Shaping a minibinder against bacterial dihydrolipoyl dehydrogenase

How does a small helical protein hold on to a surface that is greasy in the middle and charged around the rim? That is the problem at this site on bacterial dihydrolipoyl dehydrogenase, where strands bearing valines and a phenylalanine lie among acidic, basic and other polar groups. Covering the middle means taking water away from some of those groups, which then need new partners.

The structures and binding effects we will discuss are all predicted by a model, and none is an experimental finding.

Here is the target: MDYRLLMSVVFSDPQAAVVGLTEQEAKARNIPVIAAGYPFNDHESMIMDVRDGFVKLLADPRTGEILGGCCVGPHGGELIHEVTVAMAKRMTVAEFAATPHYHPTLAEIWTYPAEELAERVAG

And here is the starting binder: SDIFDIIDDVIDELKELADEDEDDDGEDSELIKRILSNIIEVLDDYFKYMKDRFSKKERKRAKKVLKKLLKLTKKLGLKNHEKNAKKLIKIMSN

This is the structural model for those sequences.
Amino acid sequence: MDYRLLMSVVFSDPQAAVVGLTEQEAKARNIPVIAAGYPFNDHESMIMDVRDGFVKLLADPRTGEILGGCCVGPHGGELIHEVTVAMAKRMTVAEFAATPHYHPTLAEIWTYPAEELAERVAG
Amino acid sequence: SDIFDIIDDVIDELKELADEDEDDDGEDSELIKRILSNIIEVLDDYFKYMKDRFSKKERKRAKKVLKKLLKLTKKLGLKNHEKNAKKLIKIMSN
């Protein structure tokens, strides 16, 4: 069974969701990764009245390919699916960050870790 | 229920899933262990990314939940998760 696109969702309130490679699996398998996270209770999430949660992306440090992601938040099981779709097409964090995200939405929060990782890959 | 009570309940559900899996060595057992590890990592990440937003009262509650999570990570032999939980407990103890 290929677990590259395996998703797991806990349907609590808020929901927890994860897809693909995790930092723990990467460490166990000696796969180099970079990771960045961003909490919901920042300026943009306060506009949406979301106070608890975060998003995180993992990428290949050489190529920027998205290898995994996770989130805790309202509609977390929905939020994770754009990461899964991006991974199915082997998108990079740079391509993902460059893809339009509507403001304001919960989903736009993904652009922050994607932009951070894209800078780390380029630099 | 607040987020700490919810996480406490999730930890109980993960423990029950782990107990049910102990007698299964098949493909389902590998998948269940991966799911357990993945969800525990998300719980660790919640505390990691939210730690600076916790009040003093919330830090005390987080510490209690993290000690419960630590016990689960030890039971499951998840050494990196165990290390992360210990680090987070120390942070909450400031």
């Amino acid at each position: 069974m290929d677990y590259r696109l395996l998703m797991s969702v806990v349907f609590s309130d808020p929901q927890a969701a994860v897809v693909g490679l995790t930092e723990q699996e990467a460490k166990a398998r000696n796969i180099p990764v970079i990771a960045a996270g961003y909490p919901f209770n920042d300026h943009e999430s306060m506009i949406m009245d979301v106070r608890d949660g975060f998003v995180k992306l993992l990428a290949d440090p050489r190529t920027g390919e998205i290898l995994g992601g996770c989130c805790v938040g309202p509609h977390g099981g929905e939020l994770i699916h754009e990461v899964t779709v991006a991974m199915a097409k082997r998108m990079t964090v740079a391509e993902f960050a460059a893809t339009p995200h509507y403001h304001p939405t919960l989903a736009e929060i993904w652009t922050y870790p994607a932009e951070e990782l894209a800078e780390r890959v380029a630099g | 229920s607040d987020i700490f009570d919810i996480i406490d309940d999730v930890i109980d559900e993960l423990k029950e899933l782990a107990d049910e899996d102990e007698d299964d060595d098949g493909e389902d057992s590998e998948l269940i262990k991966r799911i357990l590890s993945n969800i525990i990592e998300v719980l660790d990440d919640y505390f990691k990314y939210m730690k600076d937003r916790f009040s003093k009262k919330e830090r005390k509650r987080a510490k209690k939940v993290l000690k419960k999570l630590l016990k689960l990570t030890k039971k499951l032999g998840l050494k990196n998760h165990e290390k992360n939980a210990k680090k987070l407990i120390k942070i909450m103890s400031n």

The binder lays its second helix across the strands, with its first and fourth helices touching the margins. We compare each candidate with the working design, meaning the best so far. Substituted residues always belong to the binder.

We begin with I3→E/S37→K. In the first helix, I3 rests against target P14 and D52, while S37, in the second, has no steady partner. The variant's predicted grip loosens. It has no reliable placement, but a glutamate beside target D52 would plausibly trade nonpolar contact for repulsion.

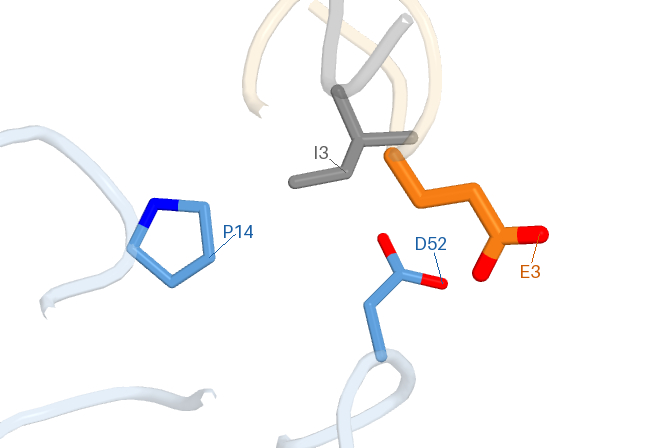
I3→E is shown near target P14 and D52, with the old side chain gray, the new one orange and target residues blue. In every panel, a dashed line is a polar contact in that particular model; some don't hold up in repeat predictions, and the text doesn't count them.

Next comes E41→H/N80→T. From the second helix, E41 forms a salt bridge with target K56 and hydrogen bonds to T22 and the backbone of E23 and Q24. N80, in the fourth, hydrogen bonds to target Q24. This binder is predicted to engage less tightly than the working design. Its position is uncertain, though a mostly neutral histidine would be a poor stand-in for that carboxylate.

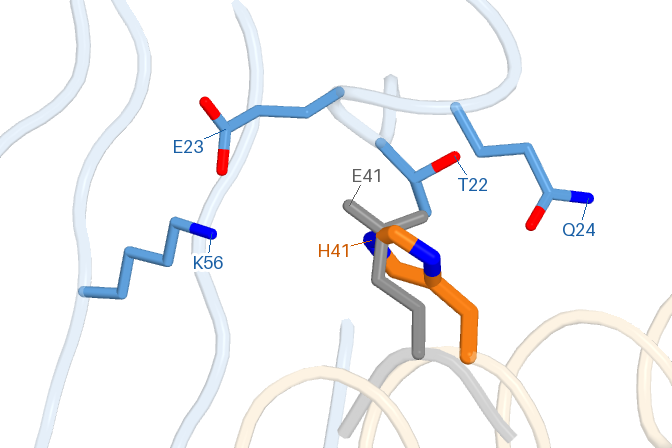
E41→H is shown with target T22, E23, Q24 and K56.

E41→R/D45→N replaces both acids that pair with target K56; D45 also lies against target F54 and near E23. Our model estimates that binding diminishes greatly. No dependable arrangement emerges, but we can suspect the cost of offering the lysine a positive neighbor in place of its partners.

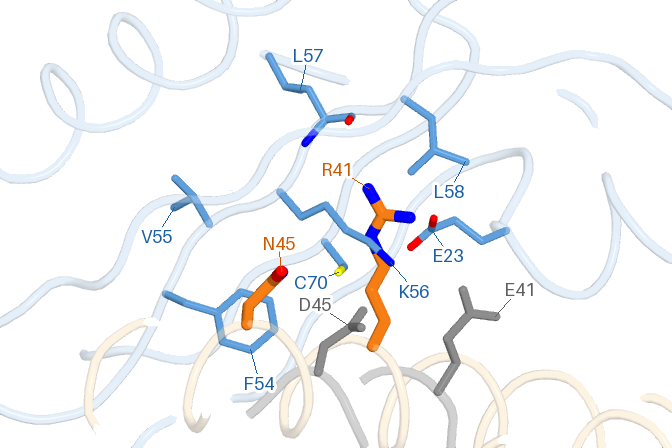
E41→R/D45→N is overlaid on the earlier pose, near target E23, F54 and K56.

I6→Q/E41→R combines the same arginine with a change at I6, which touches target D13. Applied to the working design, it strongly disfavors predicted binding. The geometry is again unresolved. The shared arginine is a natural suspect, although neither candidate isolates it.

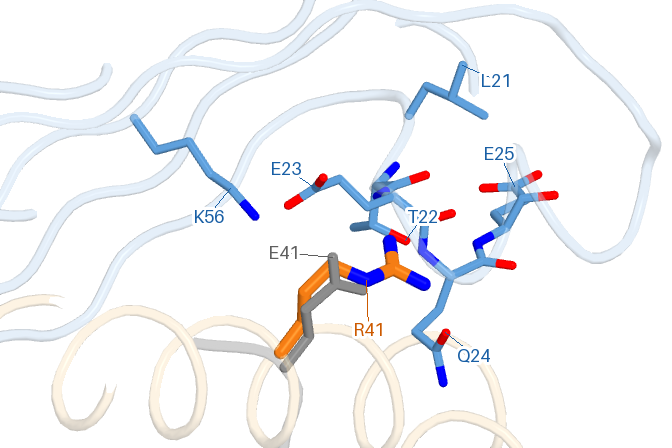
E41→R is overlaid on the earlier pose, beside target T22, E23, Q24 and K56.

Now consider D45→G/R53→W. D45 sits by target F54, K56 and E23, while R53, farther along the helix, touches target P39 and hydrogen bonds to N41. In the model, this change seems to help greatly, and it becomes the working design. G45 only grazes target F54, and W53 leans on target R51. The binder shifts, giving up contact with target Y3 while its own S1 and I3 gain backbone hydrogen bonds to target D13. Removing bulk and an acid near target E23 may permit this seating, but the tryptophan could also contribute.

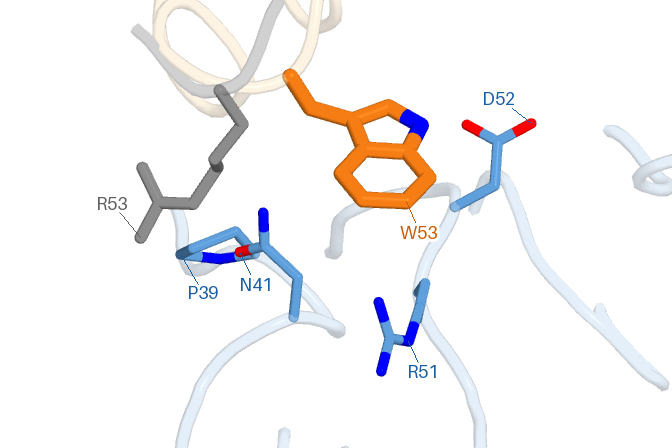
R53→W is shown with target P39, N41, R51 and D52.

From there we take E41→W/N84→L. E41 still pairs with target K56 and bonds to the E23 backbone, and N84 touches target Q24. The computed grip loosens sharply. L84 keeps its neighbor, and W41 spreads over target V18, L58 and C70 and hydrogen bonds to E23. Even with binder D44 now pairing with target K56, broader contact apparently cannot replace a well-placed glutamate.

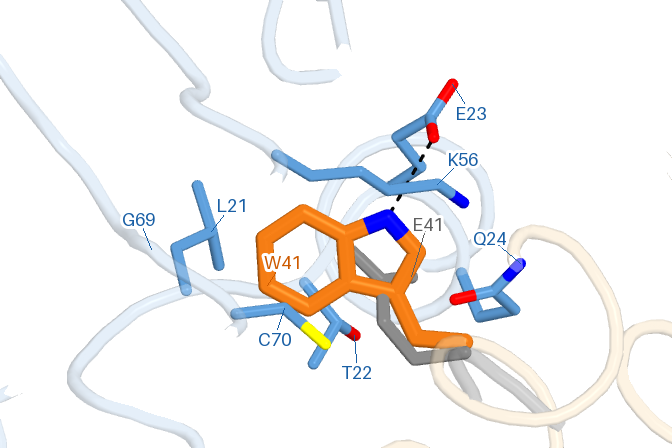
E41→W is shown with target T22, E23, K56 and C70.

In I6→L/Y46→R, the outgoing I6 now touches target V10 and S12. Y46, on the second helix, lies against target F54 and V72 and hydrogen bonds to D52. This binder is expected to engage far less tightly than the working design. We have no trustworthy structure, but arginine may bring charge onto a patch better suited to a ring.

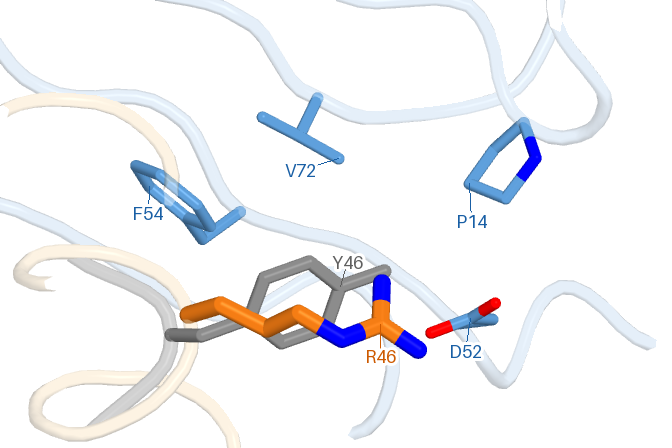
Y46→R is shown with target P14, D52, F54 and V72.

V42→L/D44→S alters the middle of the second helix, where V42 touches target V72 and D44 sits near the like-charged target E23. Our model estimates that binding diminishes. L42 reaches target A16 and V18, S44 brushes Q24, and binder E41 loses its close fit against target K56 and C70. The larger leucine may be disturbing its neighbor.

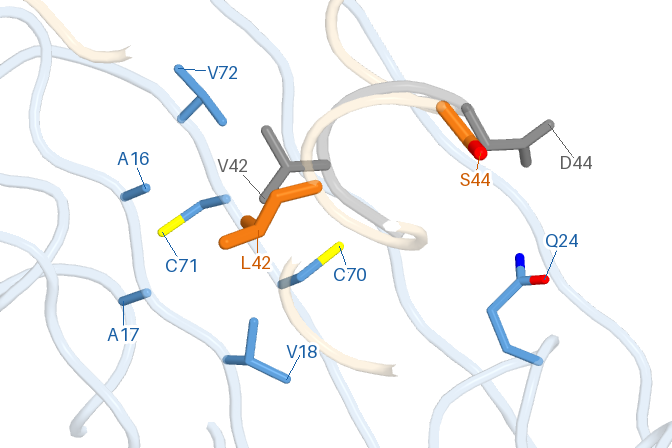
V42→L/D44→S is shown with target A16, V18, Q24 and V72.

R34→M/Y46→N replaces the tyrosine together with R34, a second-helix residue that pairs with target E25 and bonds to the backbone of L6 and G20. Applied to the working design, it heavily disfavors modelled binding. Without a settled pose we cannot divide the blame, though asparagine would cover much less nonpolar surface than tyrosine.

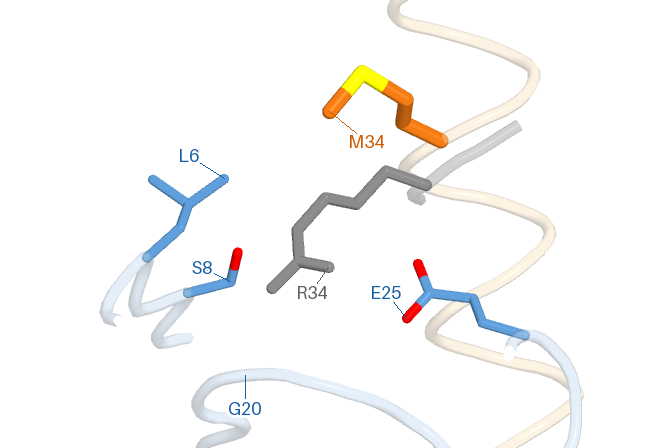
R34→M is overlaid on the earlier pose, near target L6, S8, G20 and E25.

E41→P/K87→R exchanges the partner of target K56 and a fourth-helix lysine near target K27. The change seems to hurt predicted binding badly, and the binder finds no convincing position. Arginine preserves the existing charge, whereas proline removes the carboxylate and probably distorts the helix.

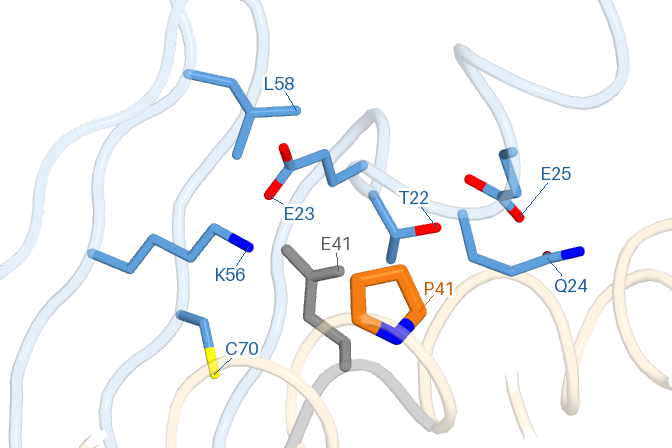
E41→P is overlaid on the earlier pose, beside target T22, E23, K56 and C70.

At the amino terminus we have D2→R/I3→S. D2 grazes target D13, while I3 nestles against target S12 and P14 and shares a backbone hydrogen bond with D13. The predicted grip loosens greatly. The new contacts are uncertain, but serine may lack the nonpolar bulk that holds this end against the target's loop.

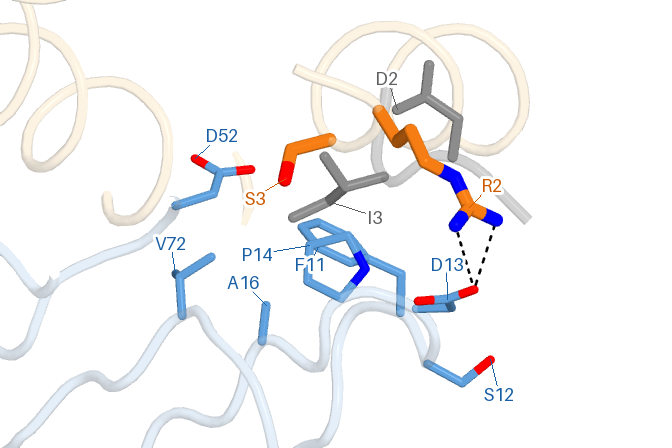
D2→R/I3→S is shown with target S12, D13 and P14.

I3→V/V42→M shortens that isoleucine and lengthens the residue facing target V72. The resulting binder is predicted to engage far less tightly than the working design. V3 keeps target S12 but loses P14 and the D13 bond, while M42 extends across target V10, A16, A17 and V18. There may be too little bulk at one position and too much at the other.

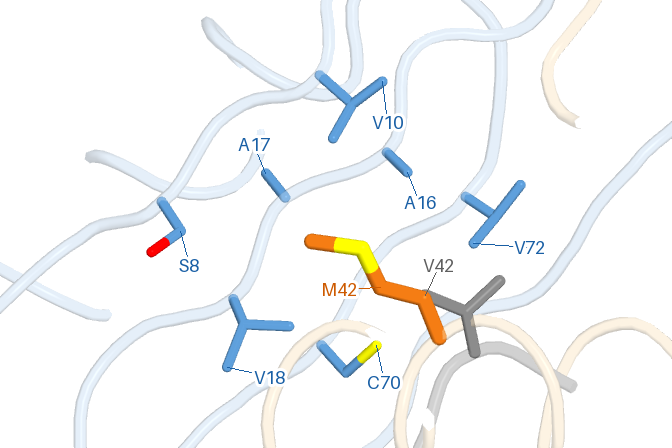
V42→M is shown with target V10, A16, V18 and V72.

Y46→V/Y49→L replaces two rings a turn apart, Y46 on target D52, F54 and V72, and Y49 on target A36, G37, F54 and K56. Our model estimates a large loss of binding. V46 scarcely reaches target F54, although L49 still meets G37 and F54 and adds P39. The binder's I3 also loses its backbone bond. Being hydrophobic is apparently insufficient here without a tyrosine's reach or hydroxyl.

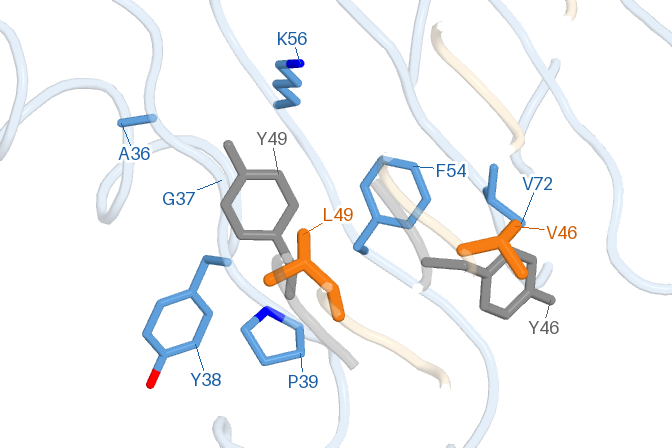
Y46→V/Y49→L is shown with target G37, P39, F54 and V72.

With E41→L/H81→N, we change the glutamate beside target K56 and a fourth-helix histidine touching target Q24. Applied to the working design, this strongly disfavors computed binding. No placement is dependable, but leucine can make neither glutamate's salt bridge nor its side-chain hydrogen bonds, which may explain the loss.

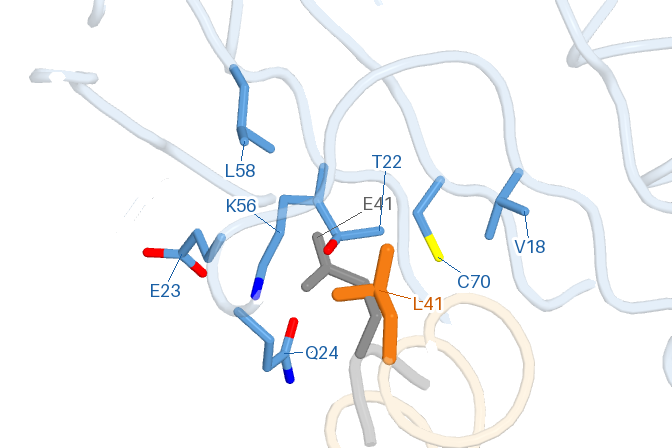
E41→L is shown with target V18, T22, E23 and K56.

Y46→K/N84→T involves the tyrosine bonded to target D52 and the asparagine against target Q24. In the prediction, the change seems to hurt considerably. The pose is unresolved. Lysine might in principle pair with target D52, but, like arginine, it probably cannot replace the flat ring.

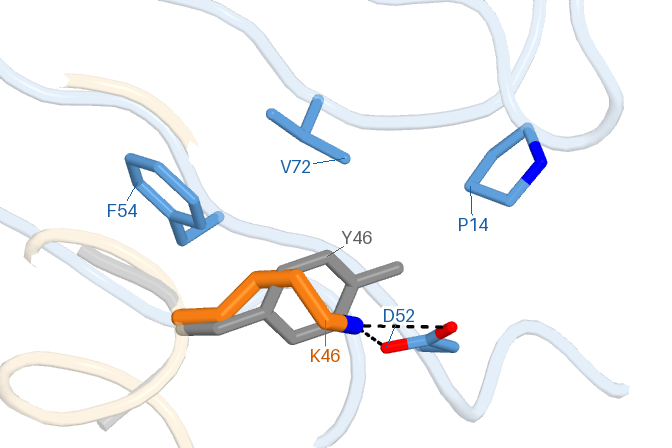
Y46→K is shown with target P14, D52, F54 and V72.

Now take I35→Q/W53→S, both on the second helix. I35 has no steady target contact, and W53 rests on target R51. The predicted grip tightens, and we carry both substitutions forward. Q35 hydrogen bonds to target S8, and S53 to target N41, as the original arginine did. Either bond may contribute. Since tryptophan proves dispensable here, G45 may have mattered more in the earlier gain, though it is never tested alone.

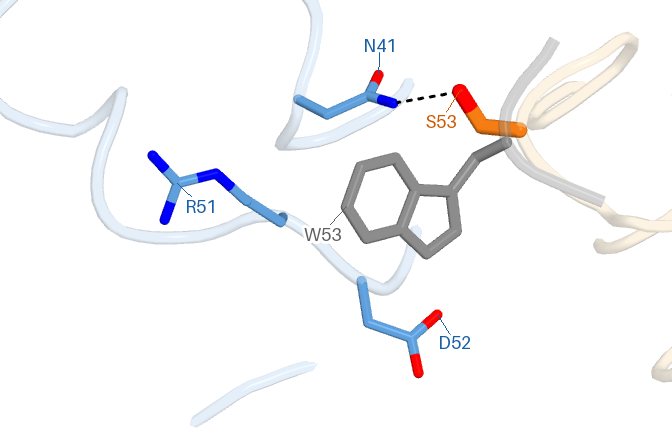
W53→S is shown with target N41, R51 and D52.

E41→I/K48→Q changes complementary charges on the second helix, where E41 pairs with target K56 and K48 with target E23. This binder is expected to engage far less tightly than the working design. I41 fits against target V18, T22, K56 and C70, and Q48 only skims K56. Once more, nonpolar contact seems a poor exchange for polar pairing.

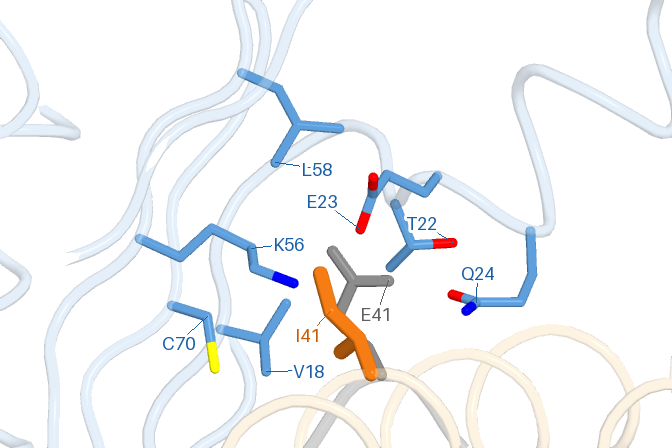
E41→I is shown with target V18, T22, K56 and C70.

In R34→F/E58→K, the outgoing R34 touches target L6, bonds to the G20 backbone and pairs with E25. E58, in the third helix, lies near the like-charged target D52. Our model estimates that this boosts binding, and it becomes the working design. F34 settles against target Y3 and L6, and K58 brushes target D13. Nonpolar contact, relief of repulsion, or both may outweigh the lost salt bridges, including that of binder K48 with target E23.

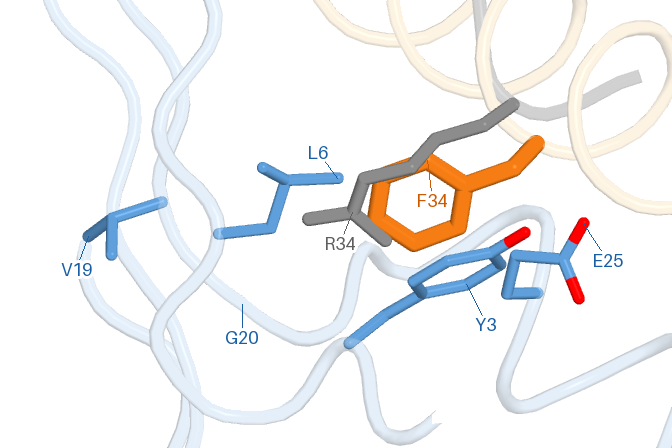
R34→F is shown with target Y3, L6, G20 and E25.

The best design overall therefore carries R34→F/I35→Q/D45→G/R53→S/E58→K. It is predicted to bind far better than the start, with a confidently modelled interface.

Its sequence is: SDIFDIIDDVIDELKELADEDEDDDGEDSELIKFQLSNIIEVLDGYFKYMKDSFSKKKRKRAKKVLKKLLKLTKKLGLKNHEKNAKKLIKIMSN

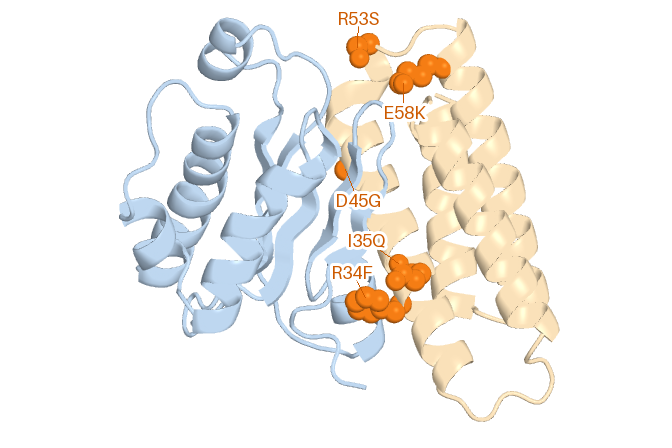
The whole final complex is shown with the target pale blue, the binder pale orange and side chains that differ from the start as orange spheres.

So what does this target want? Every candidate changes two residues, so our lessons about single positions are inferences. Most consistently, the predictions favor glutamate at binder position 41, meeting target K56 and the E23 backbone, and tyrosine at 46, covering target P14 and V72 while bonding to D52. They also favor keeping binder Y49 over target G37 and F54, isoleucine at 3 against the target's S12 to P14 loop, and a compact valine at 42.

Around that core, the favored binder has glycine at 45, a ring at 34 for target Y3 and L6, and a hydrogen-bonding side chain at 35 for target S8. It also has serine at 53 and lysine in place of an acid at 58, though neither keeps a firm contact in the final model. The predictions argue against replacing binder E41 with a neutral or positive residue, putting a small or basic side chain at 46, shrinking position 3 or enlarging 42. On this surface, touching more of the target does not reliably improve predicted binding, especially when a well-matched polar partner is given up in return.